# An antibody Fv against a dinitrogenase iron-molybdenum cofactor biosynthesis domain-containing protein

The starting design was an antibody Fv that sat across the loops, strands and a helix of a dinitrogenase iron-molybdenum cofactor biosynthesis domain-containing protein from Lachnospiraceae. All structures and binding effects were computed, not measured, and may be mistaken.

Target sequence: MKKIAITVNNENDNIYWQFGHCPRFKVFEVNDENHIVSYGYLPAGDDQGGQKLEAMVQNDVSVIISEGMGPGVVDKIEEEGLSIDVYAGVKGKADDAIIKYLAGMLEDDLLTVH

Starting design: VH: EVQLVESGGGLVQPKGSLKLSCAASGFTFSKREMNWVRQAPGKGLEWVARIGPKTNNYVTYYADSVKDRFTISRDDSQSMLYLQMNNLKTEDTAMYYCVRGIAGYWGQGTSVTVSS VL: DIQMTQSPASLSASVGETVTITCRASGNIGYNLAWFQQKQGKSPQLLVYNAFDLADGVPSRFSGSGSGTQYSLKINSLQPEDFGSYYCQHGYTLPLTFGGGTKLEIK

Co-folded model of the target and the binder:
Amino acid sequence: MKKIAITVNNENDNIYWQFGHCPRFKVFEVNDENHIVSYGYLPAGDDQGGQKLEAMVQNDVSVIISEGMGPGVVDKIEEEGLSIDVYAGVKGKADDAIIKYLAGMLEDDLLTVH
Amino acid sequence: EVQLVESGGGLVQPKGSLKLSCAASGFTFSKREMNWVRQAPGKGLEWVARIGPKTNNYVTYYADSVKDRFTISRDDSQSMLYLQMNNLKTEDTAMYYCVRGIAGYWGQGTSVTVSS
Amino acid sequence: DIQMTQSPASLSASVGETVTITCRASGNIGYNLAWFQQKQGKSPQLLVYNAFDLADGVPSRFSGSGSGTQYSLKINSLQPEDFGSYYCQHGYTLPLTFGGGTKLEIK
């Protein structure tokens, strides 16, 4: 069982432009066969990006999907050896992104910047 | 662009061993689920094995036809996927493909022939 | 294990025709179905995933449909580059299984 958190705005399930400022997360639970077994929302409040990252760890999130991701959050994941994969540069709806992720078709910004 | 390049195929006798490699580029290999799929000459496609990323503890899965004979592994520092094939049988003769995700990107394949 | 039954095994058609290829799964696969094209001597290439979604760069003359255990690939207005073999594949449970293939030949 793994959990994938996607930054979303308050009004709908569009991916939020920045991890550090997102108002909430859409969190998908996925079994070992890559089936979505449930989803829910996790409010992010006014916490800064580092505190949001701690919330991801406390909720056993192993994948974060967002449009924007600050370098400080990426550095902290690496420095602390956190077991979290990040997909940045992702736009559109959360439900489309999770489908692409599970199919192996979700591209991220880190590989297309040239 | 995403590229997967298989190598290590060849001609081998029954009960022999062979190790296939797949060099990955154009994406962050370490966070991707990877698979091997094979195709016997003139036949359809058969899934062989899967390995998860480090964040999923590198969990492995095998088709019943290859379980206990084949070992899938990866080296994330070199962006390499491997398939160690032991106790080979004539029915293992196939083109072997490296595949990213369930249905994602496919390599060009490497040919394995098991013949006495 | 879920078995995929693909039909027809072969099909002859002319450029400009519309063809439909079908796959039946032995159990519900919840839209976890992909279609691949394989030209002679080449690796398979993804056309459709999630039953309906075209992979990047795939022409809109390709479309997927279906639900439950029955799925189809439709190719409108065949082009010369569309001839080759086609495979369906479910990704619902392990083992992943493929249809037997459809060889699409020029009439």

Numbering ran sequentially along each chain. Heavy-chain Lys31, Arg32 and Thr55 lay against target residues Ser83 to Tyr87, while heavy-chain Arg100 and Lys31 formed salt bridges with target Glu107 and Asp108, respectively. Light-chain Leu46 and Tyr49 joined heavy-chain Tyr105 around target Met105. At another loop, heavy-chain Glu33 hydrogen-bonded to target Asn34, and light-chain Tyr92 met target His35.

Each variant was made from the best design so far, called the parent.

## 1. Light-chain Tyr49 to Gly

With light-chain Tyr49 changed to Gly, predicted binding worsened greatly. This framework tyrosine had rested on target Met105, and without it the Fv could not be placed reliably. Glycine probably left the methionine short of hydrophobic cover.

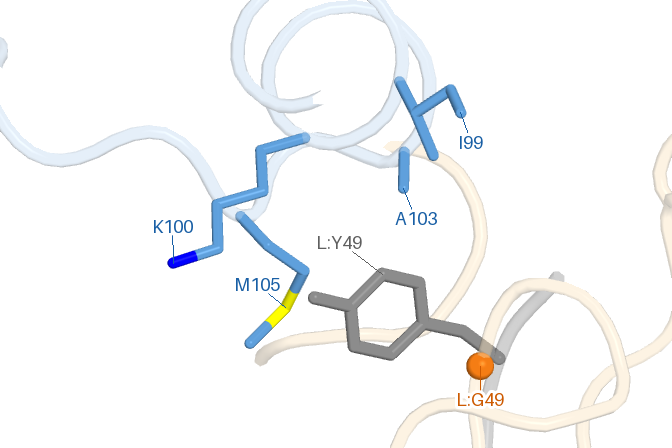
Light-chain Tyr49 to Gly, overlaid on the parent's pose near target Met105, with the old side chain gray, the new residue orange and target residues blue. These views use one predicted model apiece and draw its polar contacts as dashes; only those that persist from model to model count as bonds in the text.

## 2. Heavy-chain Phe27 to Trp

Modelling placed heavy-chain Phe27 to Trp far below the parent. This CDR-H1 phenylalanine had only grazed target Leu111, so its contacts did not explain why no dependable complex emerged. The larger ring may have disturbed the loop itself.

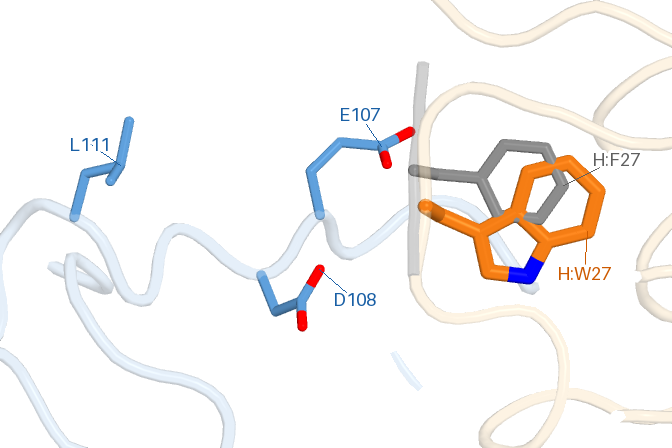
Heavy-chain Phe27 to Trp, with target Glu107, Asp108 and Leu111.

## 3. Heavy-chain Glu33 to Thr and Ile102 to Leu

Heavy-chain Glu33 to Thr with Ile102 to Leu was predicted to make a much inferior binder. In CDR-H1, Glu33 had hydrogen-bonded to target Asn34; in CDR-H3, Ile102 had brushed target Asn34, Leu102 and Ala103. The variant's placement was uncertain. Threonine may have been too short for that bond, but neither replacement was isolated.

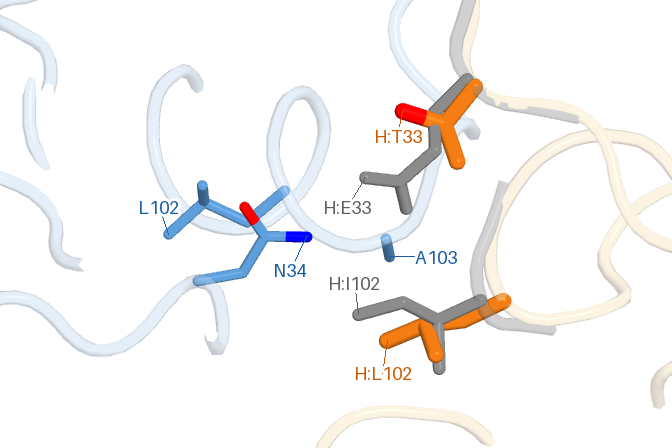
Heavy-chain Glu33 to Thr and Ile102 to Leu, overlaid on the parent's pose near target Asn34, Leu102 and Ala103.

## 4. Light-chain Tyr49 to Trp

Light-chain Tyr49 to Trp improved predicted binding and was carried forward. Tryptophan kept the contact with target Met105 and reached Lys100 and Ala103 on the target's helix. Its broader ring apparently outweighed the contacts lost between heavy-chain Tyr105 and target Met105, and between light-chain Asn50 and target Ile99.

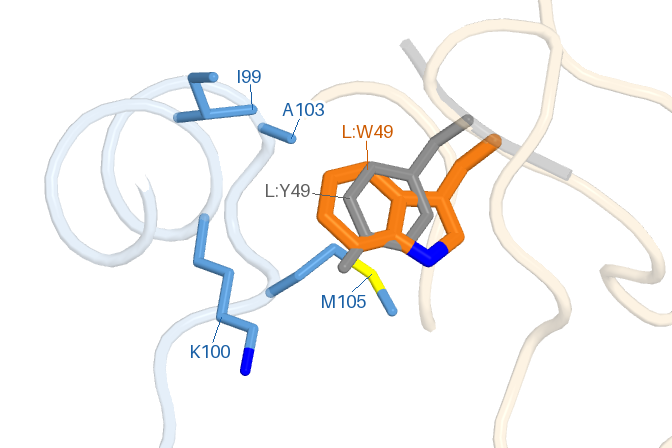
Light-chain Tyr49 to Trp, with target Lys100, Ala103 and Met105.

## 5. Heavy-chain Thr55 to Arg

The prediction put heavy-chain Thr55 to Arg far below the parent. This CDR-H2 threonine had fitted against target Ser83, Ile84 and Asp85, hydrogen-bonding to the aspartate. Arginine gave no convincing complex, suggesting that its bulk outweighed any attraction to the acid.

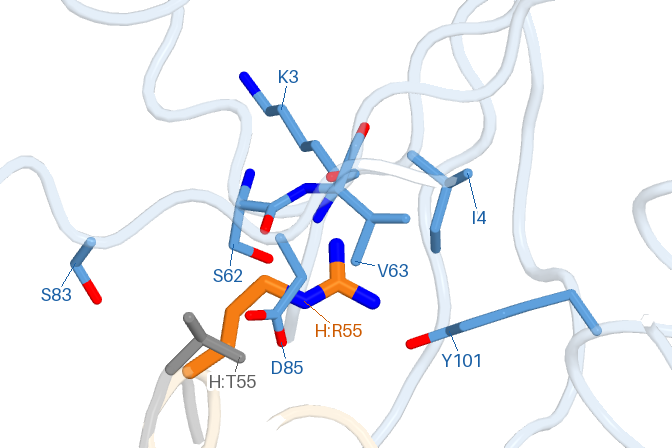
Heavy-chain Thr55 to Arg, overlaid on the parent's pose near target Ser62, Ser83 and Asp85.

## 6. Heavy-chain Lys54 to Arg

Heavy-chain Lys54 to Arg left expected binding on par with the parent and was not kept. The CDR-H2 lysine had skimmed target Ser83, whereas arginine hydrogen-bonded to the backbone of target Leu82. The charge was conserved, and the new bond seemed to add little.

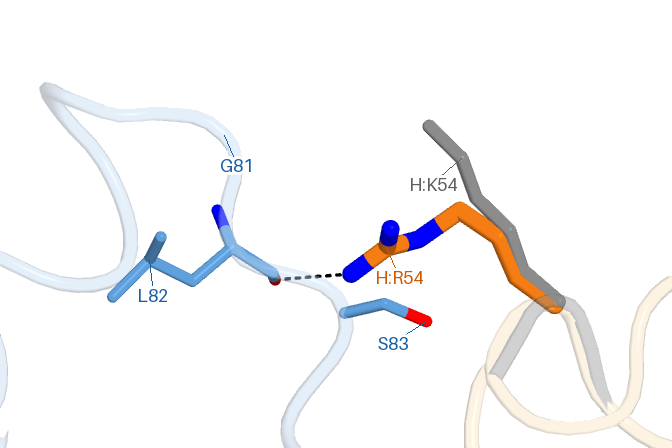
Heavy-chain Lys54 to Arg, with target Leu82 and Ser83.

## 7. Light-chain Tyr92 to Thr

With light-chain Tyr92 changed to Thr, computed binding worsened sharply. Both CDR-L3 residues touched target His35 and bonded to it through their backbone. Elsewhere, light-chain Trp49 and Thr93 lost contact with target Ala103 and Glu33, respectively, while light-chain Asn50 and Leu94 gained target Ile99 and Glu33. The aromatic ring may therefore have helped seat the light chain.

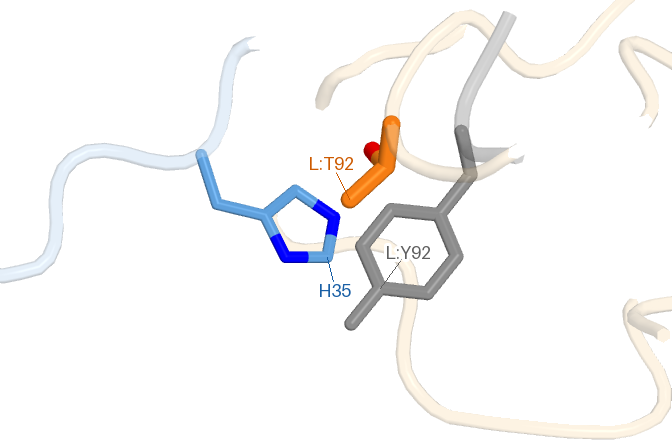
Light-chain Tyr92 to Thr, with target His35.

## 8. Heavy-chain Gly104 to Thr

Modelling ranked heavy-chain Gly104 to Thr below the parent. Threonine pressed against target Met105, which the CDR-H3 glycine had scarcely reached. The added contact did not explain the decline; the loop may have needed glycine's backbone freedom.

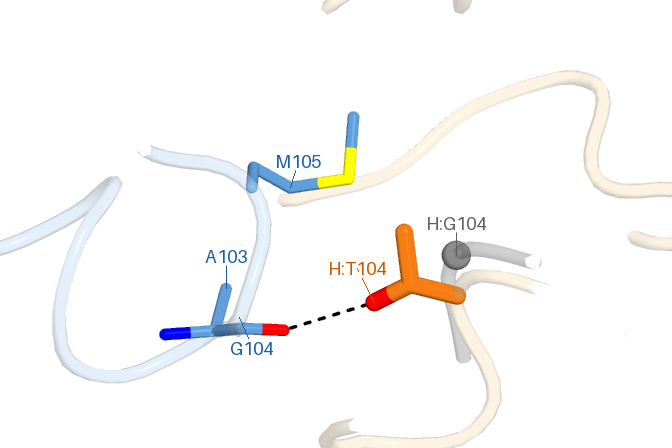
Heavy-chain Gly104 to Thr, with target Ala103, Gly104 and Met105.

## 9. Heavy-chain Gly52 to Arg and Thr55 to Ser

Heavy-chain Gly52 to Arg with Thr55 to Ser was predicted to make a far inferior binder. In CDR-H2, Gly52 had made no lasting contact. Arginine hydrogen-bonded to target Asn34 and the Asp32 backbone, but brought positive charge near target Lys2. Serine kept threonine's bond to target Asp85 without its packing, and the Fv shifted. Repulsion, crowding or lost packing could each have contributed.

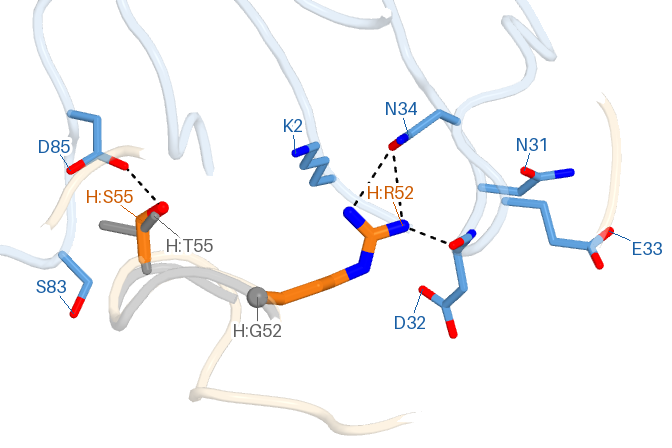
Heavy-chain Gly52 to Arg and Thr55 to Ser, with target Lys2, Asp32, Asn34 and Asp85.

## 10. Light-chain Thr93 to Ser

Light-chain Thr93 to Ser held predicted binding steady and was not adopted. The CDR-L3 threonine had leaned on target Glu33, while serine only brushed target Glu33 and His35. The methyl group apparently mattered little in this parent.

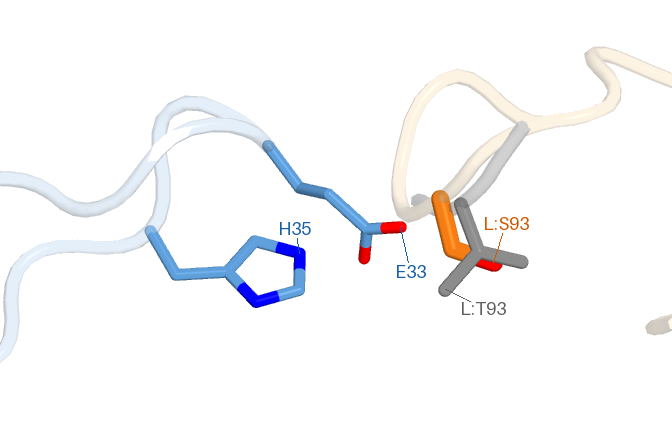
Light-chain Thr93 to Ser, with target Glu33 and His35.

## 11. Heavy-chain Lys31 to Tyr and Gly101 to Asp

The calculation placed heavy-chain Lys31 to Tyr with Gly101 to Asp far below the parent, without a reliable complex. The CDR-H1 lysine had gripped the target's Asp85–Tyr87 strand and paired with target Asp108. The CDR-H3 glycine had lightly touched target Ala103 and Gly104, where a carboxylate may have fitted poorly, although this variant could not separate the two effects.

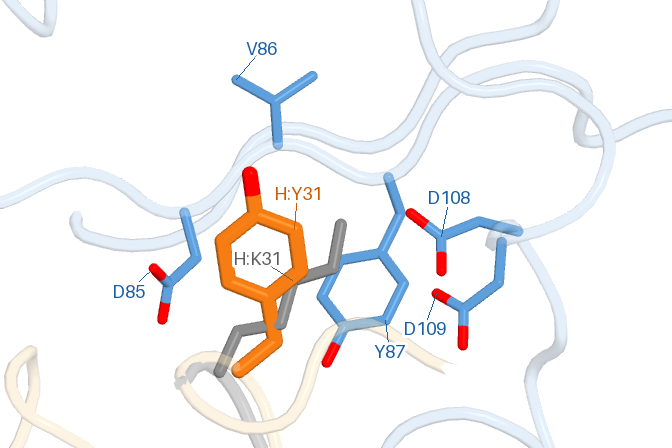
Heavy-chain Lys31 to Tyr, overlaid on the parent's pose near target Asp85, Tyr87 and Asp108.

## 12. Heavy-chain Lys31 to Tyr and Lys54 to Arg

Heavy-chain Lys31 to Tyr with Lys54 to Arg was predicted to make a superior binder, and both were carried forward. Tyrosine lost the salt bridge to target Asp108 and the backbone bond to target Tyr87. It nevertheless lay against both residues and target Asp85, and kept the bond to the target's Val86 backbone. Arginine, replacing a lysine that skimmed target Ser83, formed a salt bridge with target Asp85.

Nearby, heavy-chain Thr55 moved its hydrogen bond from target Asp85 to Lys2, and heavy-chain Thr28 gained bonds to target Asp108. Because Arg54 alone had been neutral, the gain probably came from tyrosine or from the combination. The result also pointed to heavy-chain Asp101 as the likelier liability in variant 11.

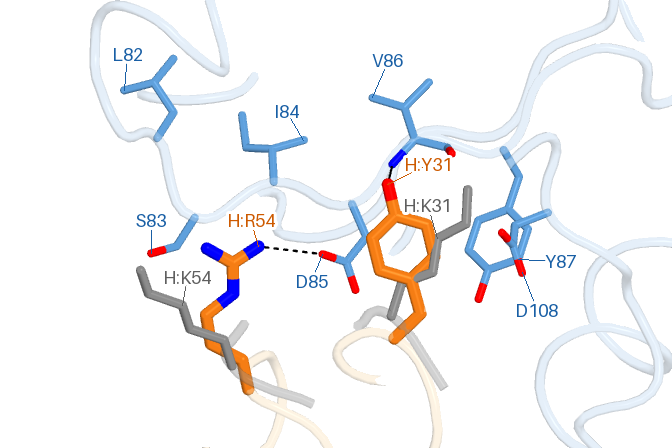
Heavy-chain Lys31 to Tyr and Lys54 to Arg, with target Asp85, Val86, Tyr87 and Asp108.

## 13. Heavy-chain Ile102 to Gln and Ala103 to Gly

Heavy-chain Ile102 to Gln with Ala103 to Gly severely worsened predicted binding and left the docking unresolved. The isoleucine had only grazed target Leu102 and Ala103, and the binder's alanine had no persistent partner. These sparse contacts explained little; a more polar, flexible CDR-H3 may have lost its shape.

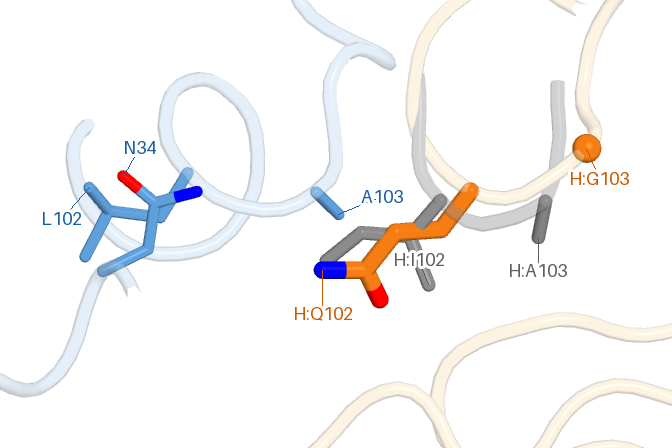
Heavy-chain Ile102 to Gln and Ala103 to Gly, overlaid on the parent's pose near target Leu102 and Ala103.

## 14. Heavy-chain Ile102 to His and Tyr105 to Phe

Modelling put heavy-chain Ile102 to His with Tyr105 to Phe far below the parent, with no trustworthy placement. In CDR-H3, phenylalanine lacked the hydroxyl for tyrosine's bond to target Glu107, and histidine introduced a polar ring where isoleucine had brushed target Leu102 and Ala103. Either could have been responsible.

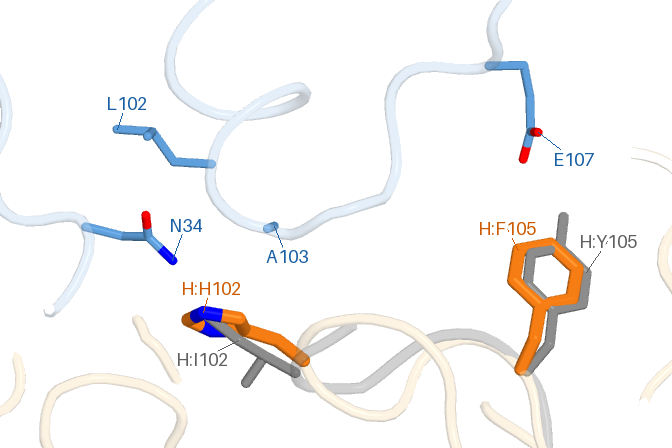
Heavy-chain Ile102 to His and Tyr105 to Phe, overlaid on the parent's pose near target Leu102, Ala103 and Glu107.

## 15. Heavy-chain Gly52 to Arg

Heavy-chain Gly52 to Arg alone was expected to make a much inferior binder. Glycine had no stable target contact to lose, yet no credible complex formed. Together with variant 9, this suggested that a long, positive side chain fitted poorly here, near target Lys2.

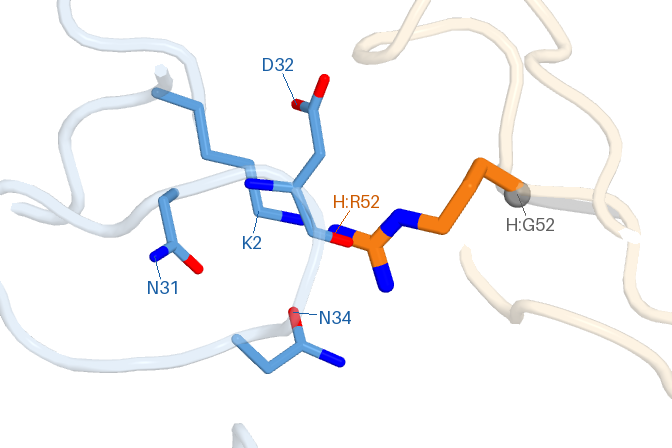
Heavy-chain Gly52 to Arg, overlaid on the parent's pose near target Lys2, Asp32 and Asn34.

## 16. Heavy-chain Tyr31 to Val and Glu33 to His

With heavy-chain Tyr31 to Val and Glu33 to His, predicted binding worsened greatly and the Fv's position became uncertain. Valine probably could not cover target Asp85, Tyr87 and Asp108 as tyrosine had, and histidine may have broken glutamate's bond to target Asn34. Their separate effects remained unknown.

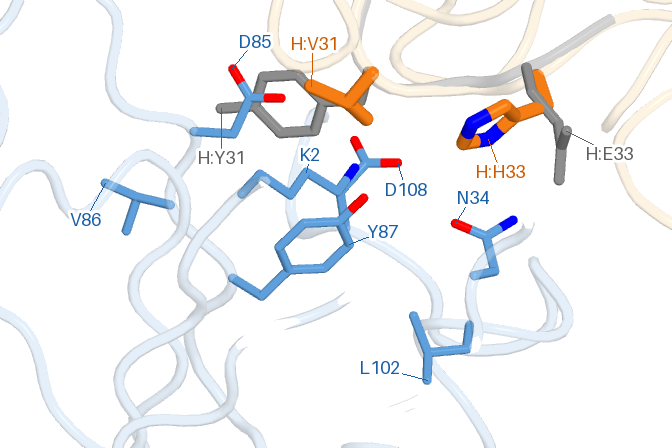
Heavy-chain Tyr31 to Val and Glu33 to His, overlaid on the parent's pose near target Asn34, Asp85, Tyr87 and Asp108.

## 17. Heavy-chain Thr28 to His and Thr55 to Ser

The prediction placed heavy-chain Thr28 to His with Thr55 to Ser above the parent, and both were kept. In CDR-H1, histidine preserved the hydrogen bonds to target Asp108 and added packing against target Asp108 and Leu110. Serine retained the bond to target Lys2 but no longer rested on target Ser62 and Asp85. The ring's extra surface was a plausible cause, though neither replacement was tested alone.

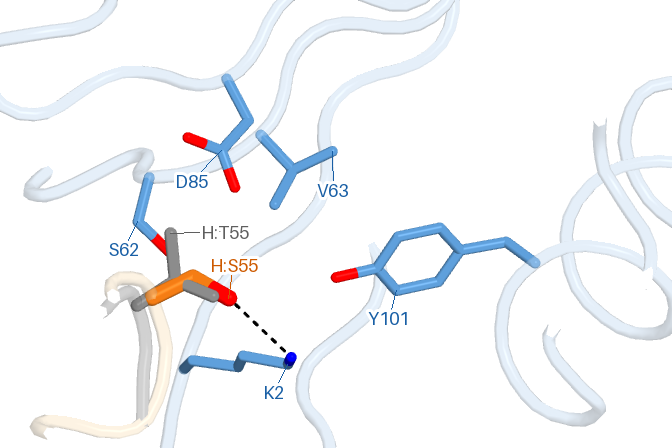
Heavy-chain Thr55 to Ser, with target Lys2, Ser62 and Asp85.

## 18. Light-chain Leu94 to Thr

Light-chain Leu94 to Thr was predicted to make a superior binder and was retained. This CDR-L3 position kept its backbone bond to target Glu33 and added one from the new hydroxyl, which likely suited the carboxylate better than leucine had. Light-chain Thr93 also bonded to that glutamate, and heavy-chain Val59 and Tyr61 settled against target Asp32 and Glu33, respectively. Heavy-chain Arg100 lost its bond to the target's Gly104 backbone.

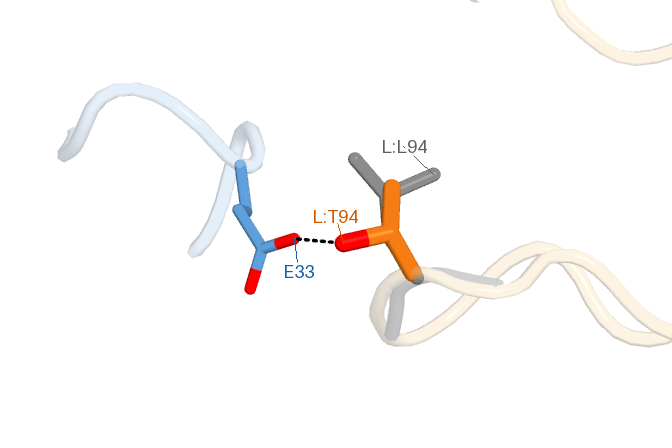
Light-chain Leu94 to Thr, with target Glu33.

## The final design and what the target favored

Variant 18 was the best design overall, with predicted binding far better than at the start. It carried heavy-chain His28, Tyr31, Arg54 and Ser55, and light-chain Trp49 and Thr94.

Final design: VH: EVQLVESGGGLVQPKGSLKLSCAASGFHFSYREMNWVRQAPGKGLEWVARIGPRSNNYVTYYADSVKDRFTISRDDSQSMLYLQMNNLKTEDTAMYYCVRGIAGYWGQGTSVTVSS VL: DIQMTQSPASLSASVGETVTITCRASGNIGYNLAWFQQKQGKSPQLLVWNAFDLADGVPSRFSGSGSGTQYSLKINSLQPEDFGSYYCQHGYTTPLTFGGGTKLEIK

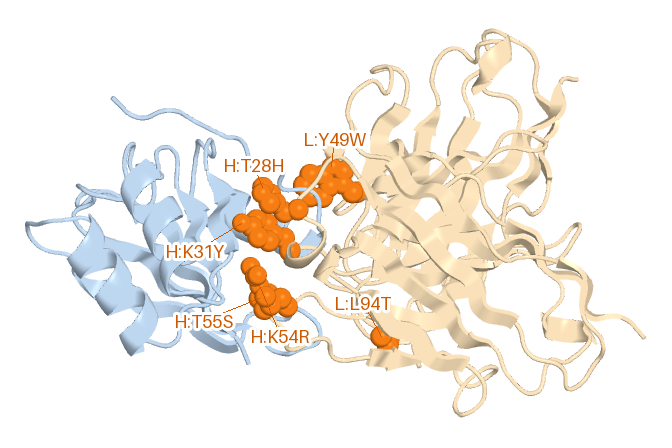
The final complex, with the target pale blue, the binder pale orange and side chains differing from the start as orange spheres.

The predictions favored aromatic side chains at three sites: light-chain Trp49 over target Met105 and the adjoining helix, light-chain Tyr92 against target His35, and heavy-chain Tyr31, accompanied by Arg54, along the target's Asp85–Tyr87 strand.

They also favored positive charges or hydrogen-bond donors facing the target's acids. Heavy-chain Arg54 met target Asp85; heavy-chain His28, Arg32, Arg100 and Tyr105 surrounded target Glu107 and Asp108; and light-chain Thr93 and Thr94 bonded to target Glu33. A small hydroxyl side chain suited heavy-chain position 55, beside target Lys2.

The predictions argued against arginine at heavy-chain 52 or 55, larger residues at heavy-chain 27 or 104, and removing the rings at light-chain 49 or 92. They also favored preserving heavy-chain Glu33, the partner of target Asn34, and the heavy-chain Gly101–Ala103 stretch, although those positions were changed only in paired replacements.